Researcher: A tryptophan stands out on the helical face of our target, a DUF222 domain-containing protein from Chloroflexota.

The target sequence is: MNPLDEKTVEAVQQRAKDGRLGCADAFQIAGDLAVSPSMVGRAADALDVRLARCQLGLFGYGERKRIIVPAESVTADLEQAIREGLILGRLPCAVAWAIAVRFGIPRLEVASAAEKLEISLGQCQLGAF

The starting minibinder, our first parent sequence, is: NNERRREEIRILLAEIRPLQEIIMALIEEAERTGSEEAKRAIQAALDALFEANRRRRRALAQQ

Computed backbone of the complex, before any changes:
Amino acid sequence: MNPLDEKTVEAVQQRAKDGRLGCADAFQIAGDLAVSPSMVGRAADALDVRLARCQLGLFGYGERKRIIVPAESVTADLEQAIREGLILGRLPCAVAWAIAVRFGIPRLEVASAAEKLEISLGQCQLGAF
Amino acid sequence: NNERRREEIRILLAEIRPLQEIIMALIEEAERTGSEEAKRAIQAALDALFEANRRRRRALAQQ
Repeated sequence: MNPLDEKTVEAVQQRAKDGRLGCADAFQIAGDLAVSPSMVGRAADALDVRLARCQLGLFGYGERKRIIVPAESVTADLEQAIREGLILGRLPCAVAWAIAVRFGIPRLEVASAAEKLEISLGQCQLGAF
Repeated sequence: NNERRREEIRILLAEIRPLQEIIMALIEEAERTGSEEAKRAIQAALDALFEANRRRRRALAQQ
């Protein structure tokens, strides 16, 4: 078990606004400090800072909370990749991001395809879900 | 049921989780640097994860 990194805690404190830290900001911190995204998520938890603006659209969008809208259609290749990536019936966040890279599409579009397929997302890289 | 669940968990922890960690690190590198090498490495790791997941499914289908 890795202890919390003090620089990471400080970075979360500095970047958080109104008790919230955006997913993209959390990943910026991880990259800048060369720490894992999960370390940033743990630092946010320790500071009672909520994660927001999930890059898959699953949480943190105010009153709507989630902004995922089902895709109109899903190509056979994309469906196959999503289904092959399922772990215990859910598509892990990191796997969804990797699929987005493979297909050259936005991360939100992978989430929209999963929604059309009635597949839940899981294993948030920051620990939010 | 319990034996298959234990085998499923073993593959998950020993193979799939490490590949997820590798994918996470490579995505961060690709975004930070724009590296095409990192993008290709993501694809190799994703293929390995898919293969491990197929083996996990075959383990579930056995007695």

Modeller: Every structure and outcome here comes from prediction, with nothing measured in a lab. That tryptophan is the target's Trp97, and the binder lays two helices across the surrounding surface.

Researcher: True or false: p.Leu49Ser/p.Phe50Leu is predicted to favor binding.

Modeller: False; it strongly disfavors it. Binder Leu49 grazes target Gly85 and Val95, while Phe50 covers Ala81, Glu84 and Gly85. With both shrunk, no reliable complex emerges, perhaps for lack of hydrophobic cover.

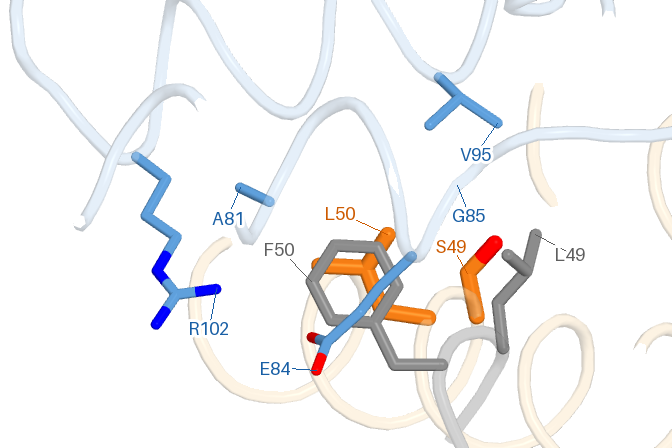
p.Leu49Ser/p.Phe50Leu near target Glu84, Gly85 and Val95, with old side chains gray, new ones orange and target residues blue. Each close-up shows one of several predicted models, with close polar atoms joined by dashes; some don't hold up in repeat predictions, and the text doesn't count them.

Researcher: Is p.Glu8Arg/p.Arg56Ala a weaker or stronger predicted partner?

Modeller: Weaker, it appears. Binder position 8 loses a marginal touch on target Leu88, and Ala56 gives up arginine's hydrogen bond to the target's Leu86 backbone. Either could matter.

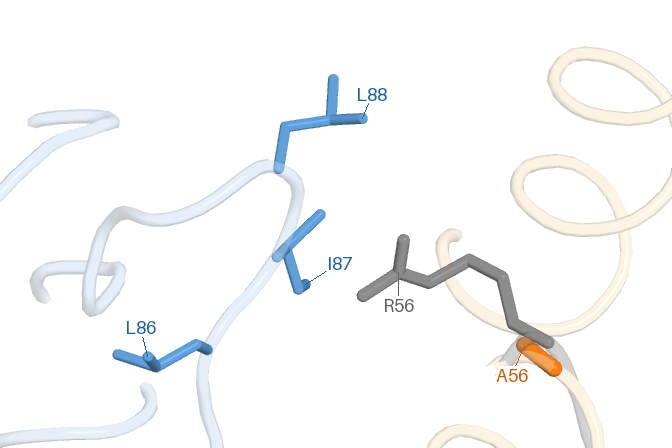
p.Arg56Ala beside target Leu86, Ile87 and Leu88.

Researcher: I only have budget for improvements. Does p.Gln43Leu/p.Leu49Met qualify?

Modeller: It doesn't; predicted binding falls sharply. Binder Leu43 trades glutamine's hydrogen bonds to target Arg102 for packing against Val101 and Arg102, and Met49 settles against Val95. This design alone cannot separate their effects.

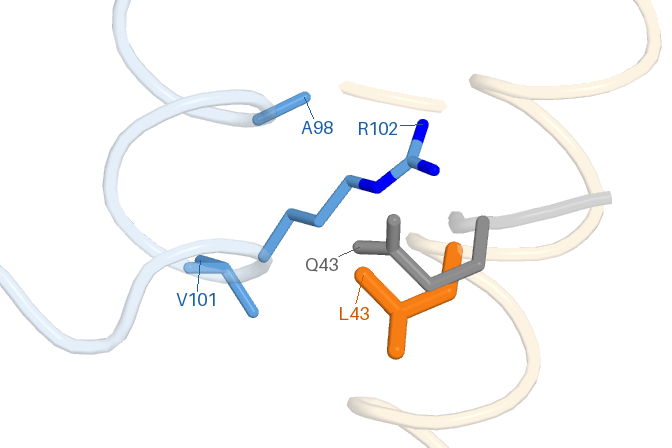
p.Gln43Leu beside target Val101 and Arg102.

Researcher: True or false: p.Glu8Leu/p.Gln20Tyr would favor binding.

Modeller: False; predicted binding is about unchanged. Binder Gln20 hydrogen-bonds to target Gln123. Tyrosine spreads over Ile87, Pro92, Ala94 and Val95 and bonds to the Ala94 and Gln123 backbones, while binder Leu8 stays clear. The extra contact brings no evident gain, so the parent sequence stays.

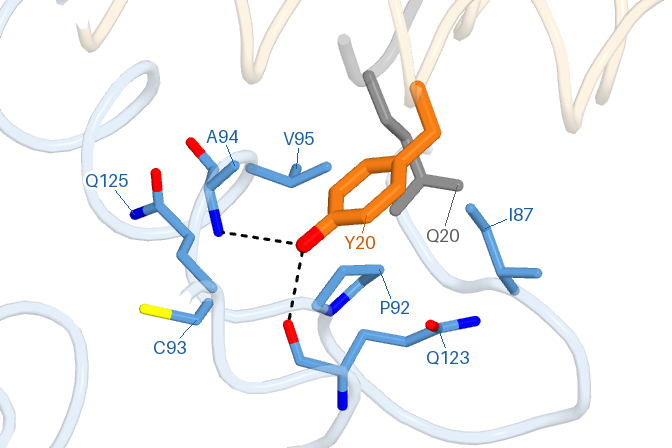
p.Gln20Tyr among target Ile87, Pro92, Ala94 and Gln123.

Researcher: Is p.Glu31Ser/p.Leu46Phe weaker or stronger?

Modeller: Much weaker in the prediction, with no trustworthy docking. Serine cannot keep binder Glu31's salt bridge to target Arg107, and phenylalanine may crowd the spot where Leu46 meets target Ala98, Ile99 and Arg102.

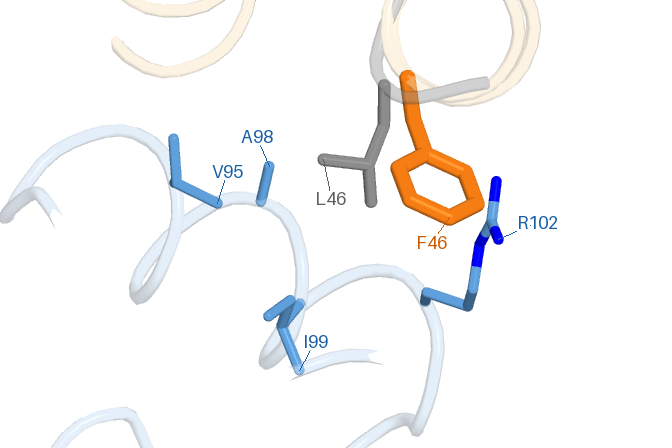
p.Leu46Phe overlaid on the parent pose, near target Ala98, Ile99 and Arg102.

Researcher: Does p.Leu12Phe/p.Asp47Pro earn a place in the budget?

Modeller: No; expected binding drops steeply. Binder position 12 remains marginal beside target Ile87. Pro47 removes aspartate's salt bridge to target Arg102, and binder Gln43 loses a hydrogen bond there too. Proline probably also distorts the second helix.

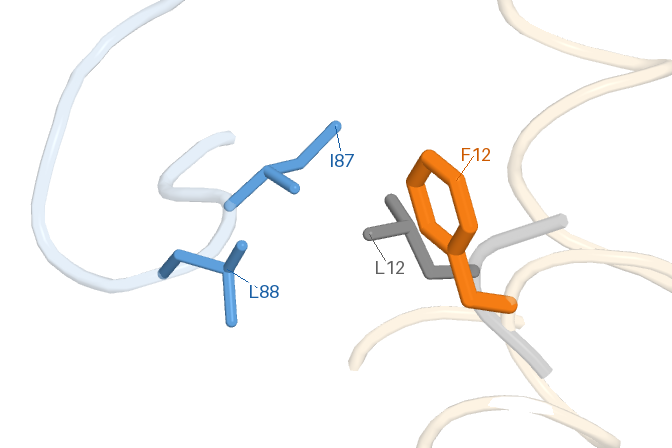
p.Leu12Phe near target Ile87 and Leu88.

Researcher: True or false: p.Glu8Lys/p.Leu46Ile would favor binding.

Modeller: False; the prediction is far poorer and the binder's placement uncertain. Its Glu8 only skims target Leu88, so I suspect position 46, where isoleucine's branch near the backbone may fit badly against target Ala98 and Ile99.

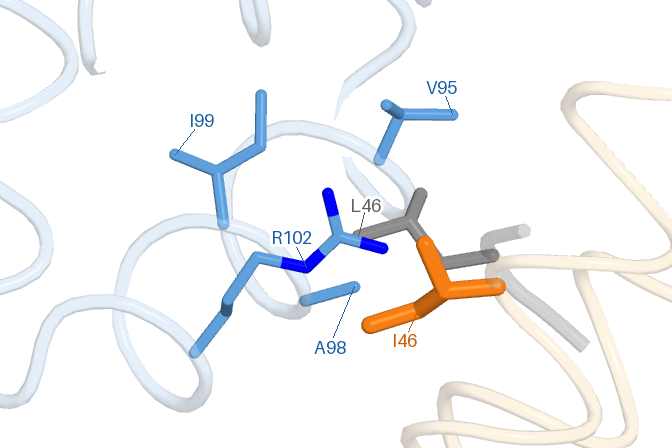
p.Leu46Ile beside target Ala98, Ile99 and Arg102.

Researcher: Does p.Glu31Asp/p.Gln43Leu make a weaker or stronger partner?

Modeller: Stronger, the prediction says, and it becomes the parent sequence. Binder Asp31 keeps the salt bridge to target Arg107 with a shorter side chain. Leu43 again swaps hydrogen bonding for packing on target Val101 and Arg102. That hints that Met49 caused the earlier drop, though neither substitution here is isolated.

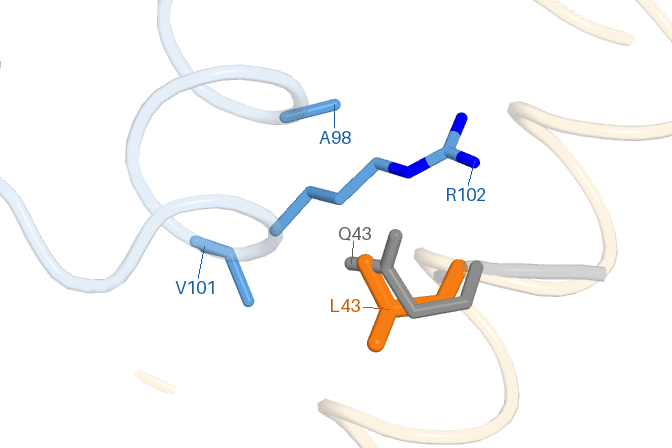
p.Gln43Leu against target Ala98, Val101 and Arg102.

Researcher: Is p.Ile16Tyr/p.Leu49Lys worth funding?

Modeller: No; predicted binding collapses, leaving no dependable arrangement. Tyrosine adds bulk where binder Ile16 rests on target Ile87. Lysine brings charge to Leu49's nonpolar spot by target Val95, where burying it is probably costly.

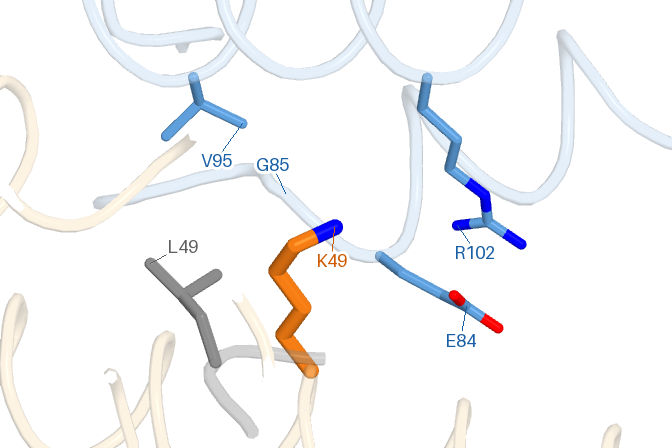
p.Leu49Lys near target Gly85 and Val95.

Researcher: True or false: p.Lys39Trp/p.Ile42Tyr would favor binding.

Modeller: False; modelled binding is far weaker, with no convincing complex. Binder Lys39 lies against target Val101 and Ile42 against Ala98. Large rings there may hold the helices apart.

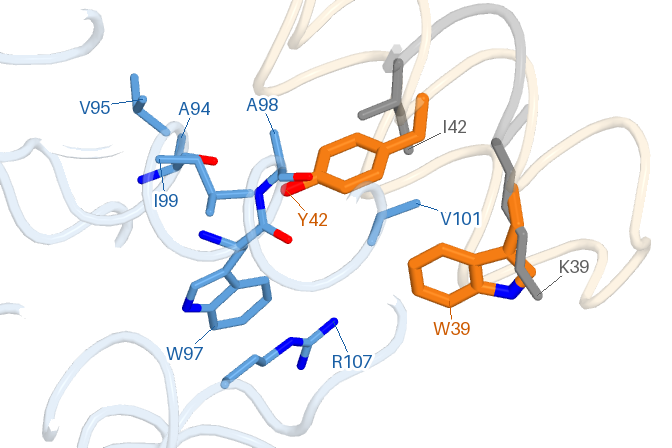
p.Lys39Trp/p.Ile42Tyr overlaid on the parent pose, near target Trp97, Ala98 and Val101.

Researcher: Weaker or stronger with p.Leu46Gln/p.Arg57Gln?

Modeller: Far weaker, it appears, and the predicted placement is unreliable. Gln46 puts a polar group against target Ala98 and Ile99. Binder Arg57 hydrogen-bonds to the target's Arg83 and Glu84 backbone, which the shorter glutamine may not reach.

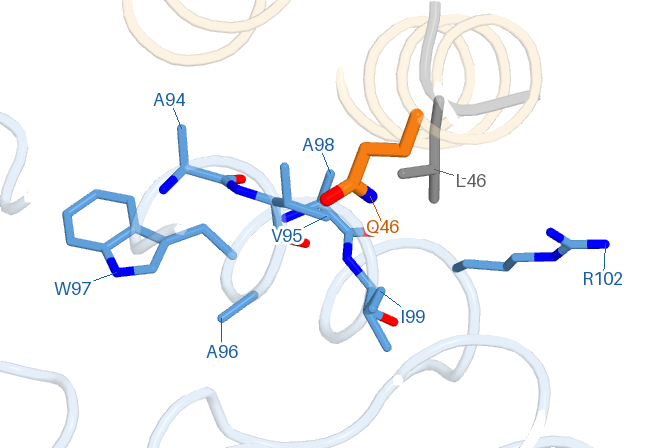
p.Leu46Gln overlaid on the parent pose, near target Ala98 and Ile99.

Researcher: Does p.Asp31Trp/p.Ile42Met qualify for my budget?

Modeller: It doesn't; predicted binding goes down. Binder Trp31 leans on target Phe27 but forfeits the Arg107 salt bridge, while Met42 reaches target Val101 as well as Ala98. The added packing apparently fails to repay the lost charge pair.

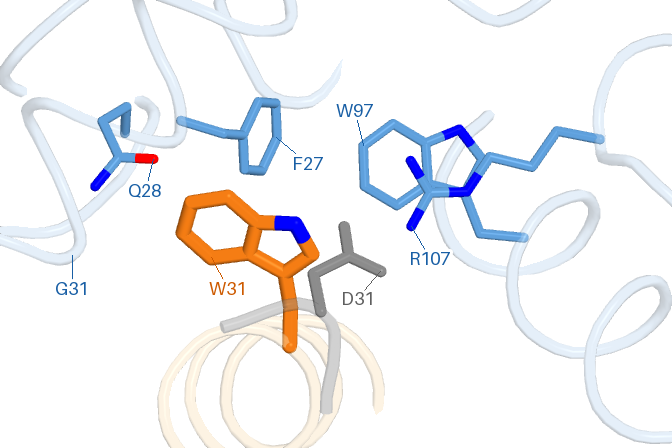
p.Asp31Trp near target Phe27, Trp97 and Arg107.

Researcher: True or false: p.Phe50Tyr/p.Asn53Trp would favor binding.

Modeller: False; the prediction is much worse and finds no secure fit. Binder Asn53 hydrogen-bonds to the target's Glu84 and Leu86 backbone, a job tryptophan is unlikely to copy. Tyr50 also adds a hydroxyl to the ring covering target Gly85.

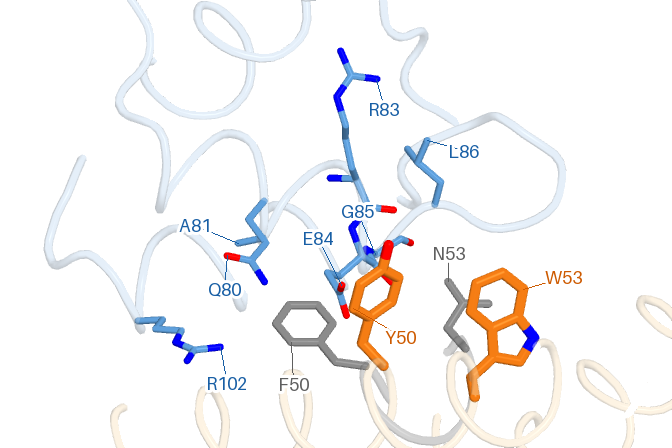
p.Phe50Tyr/p.Asn53Trp overlaid on the parent pose, near target Glu84, Gly85 and Leu86.

Researcher: Is p.Met24Asp/p.Asp31Glu the weaker or stronger partner?

Modeller: Much weaker, by prediction. Binder Met24 packs against target Ala94 and Gln125, which aspartate hardly reaches, and Leu43 slips off target Val101. Glu31 still pairs with target Arg107, so the short, charged Asp24 is the likelier cause.

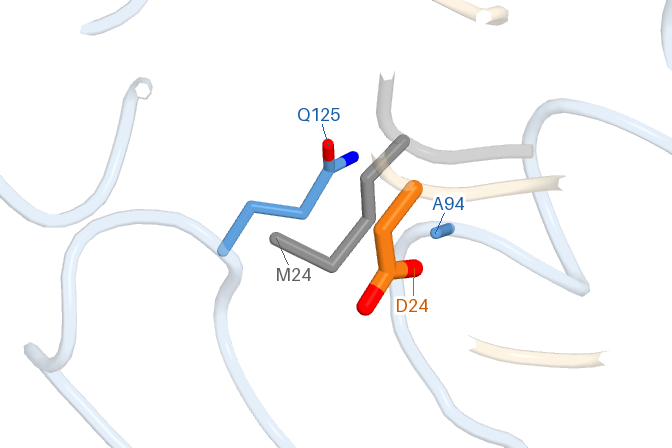
p.Met24Asp beside target Ala94 and Gln125.

Researcher: Would you spend the budget on p.Ile42Thr/p.Arg56Leu?

Modeller: Yes; predicted binding goes up, making this the parent sequence. Binder Thr42 still meets target Ala98, while Leu56 drops the bond to target Leu86 and merely brushes Ile87. Binder Gln20 gains packing on target Pro92 and Ala94, and Met24 on Phe27, though Ile16 leaves target Ile87 and Leu46 leaves Arg102. The binder may be reseating, but the contacts don't clearly explain the gain.

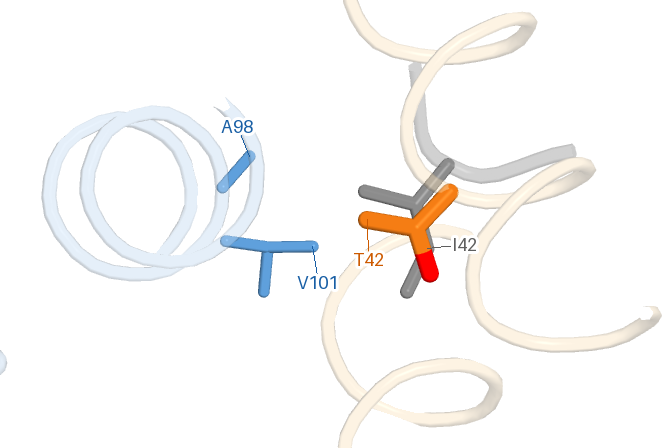
p.Ile42Thr beside target Ala98 and Val101.

Researcher: True or false: p.Phe50Arg/p.Arg57Asn would favor binding.

Modeller: False; it is predicted to disfavor it. Binder Arg50 replaces ring packing with a salt bridge to target Glu84, but sits near the like-charged Arg102. Asn57 loses the bonds to the target's Arg83 and Glu84 backbone, and binder Leu46 comes off target Ile99.

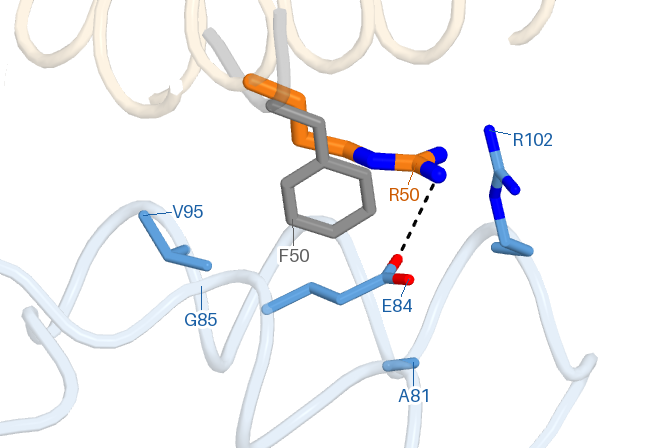
p.Phe50Arg near target Glu84, Gly85 and Arg102.

Researcher: Is p.Met24Gly/p.Leu56Ser weaker or stronger?

Modeller: Weaker, the model suggests. Binder Met24 spans target Phe27, Ala94, Trp97 and Gln125; glycine leaves that patch largely bare and may loosen the helix. Ser56 loses leucine's light touch on target Ile87.

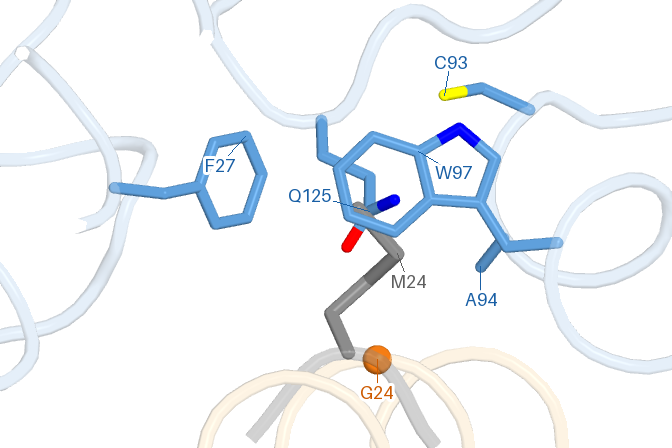
p.Met24Gly near target Phe27, Ala94, Trp97 and Gln125.

Researcher: Which design comes out best overall?

Modeller: The one carrying p.Glu31Asp/p.Ile42Thr/p.Gln43Leu/p.Arg56Leu, which is predicted to bind better than the start, with a confidently modelled interface.

Its sequence is: NNERRREEIRILLAEIRPLQEIIMALIEEADRTGSEEAKRATLAALDALFEANRRLRRALAQQ

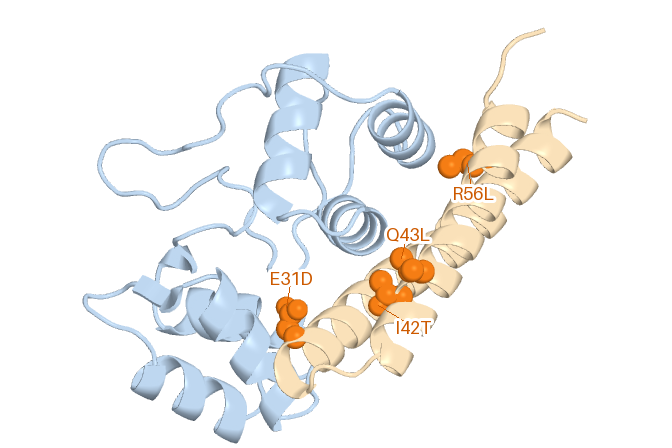
The final complex, with the target pale blue, the binder pale orange and side chains that differ from the start as orange spheres.

Researcher: So what does this target want from a binder?

Modeller: Substitutions came in pairs, so single positions are inferences. The predictions favor hydrophobic cover over the target's Ala94 to Arg102 stretch, from binder Ile23, Met24, Ile27, Leu43, Leu46 and Leu49, with modestly sized Thr42 against target Ala98. They favor Phe50 over target Gly85, an acid at binder position 31 facing target Arg107, and Asn53 and Arg57 bonding to the target backbone from Arg83 to Leu86.

They disfavor replacing the binder's Leu46 or Leu49, even conservatively, shortening Met24 or Arg57, putting proline in the second helix, and adding large rings at binder positions 39, 42 or 53. Extra contact alone is no sign of better predicted binding.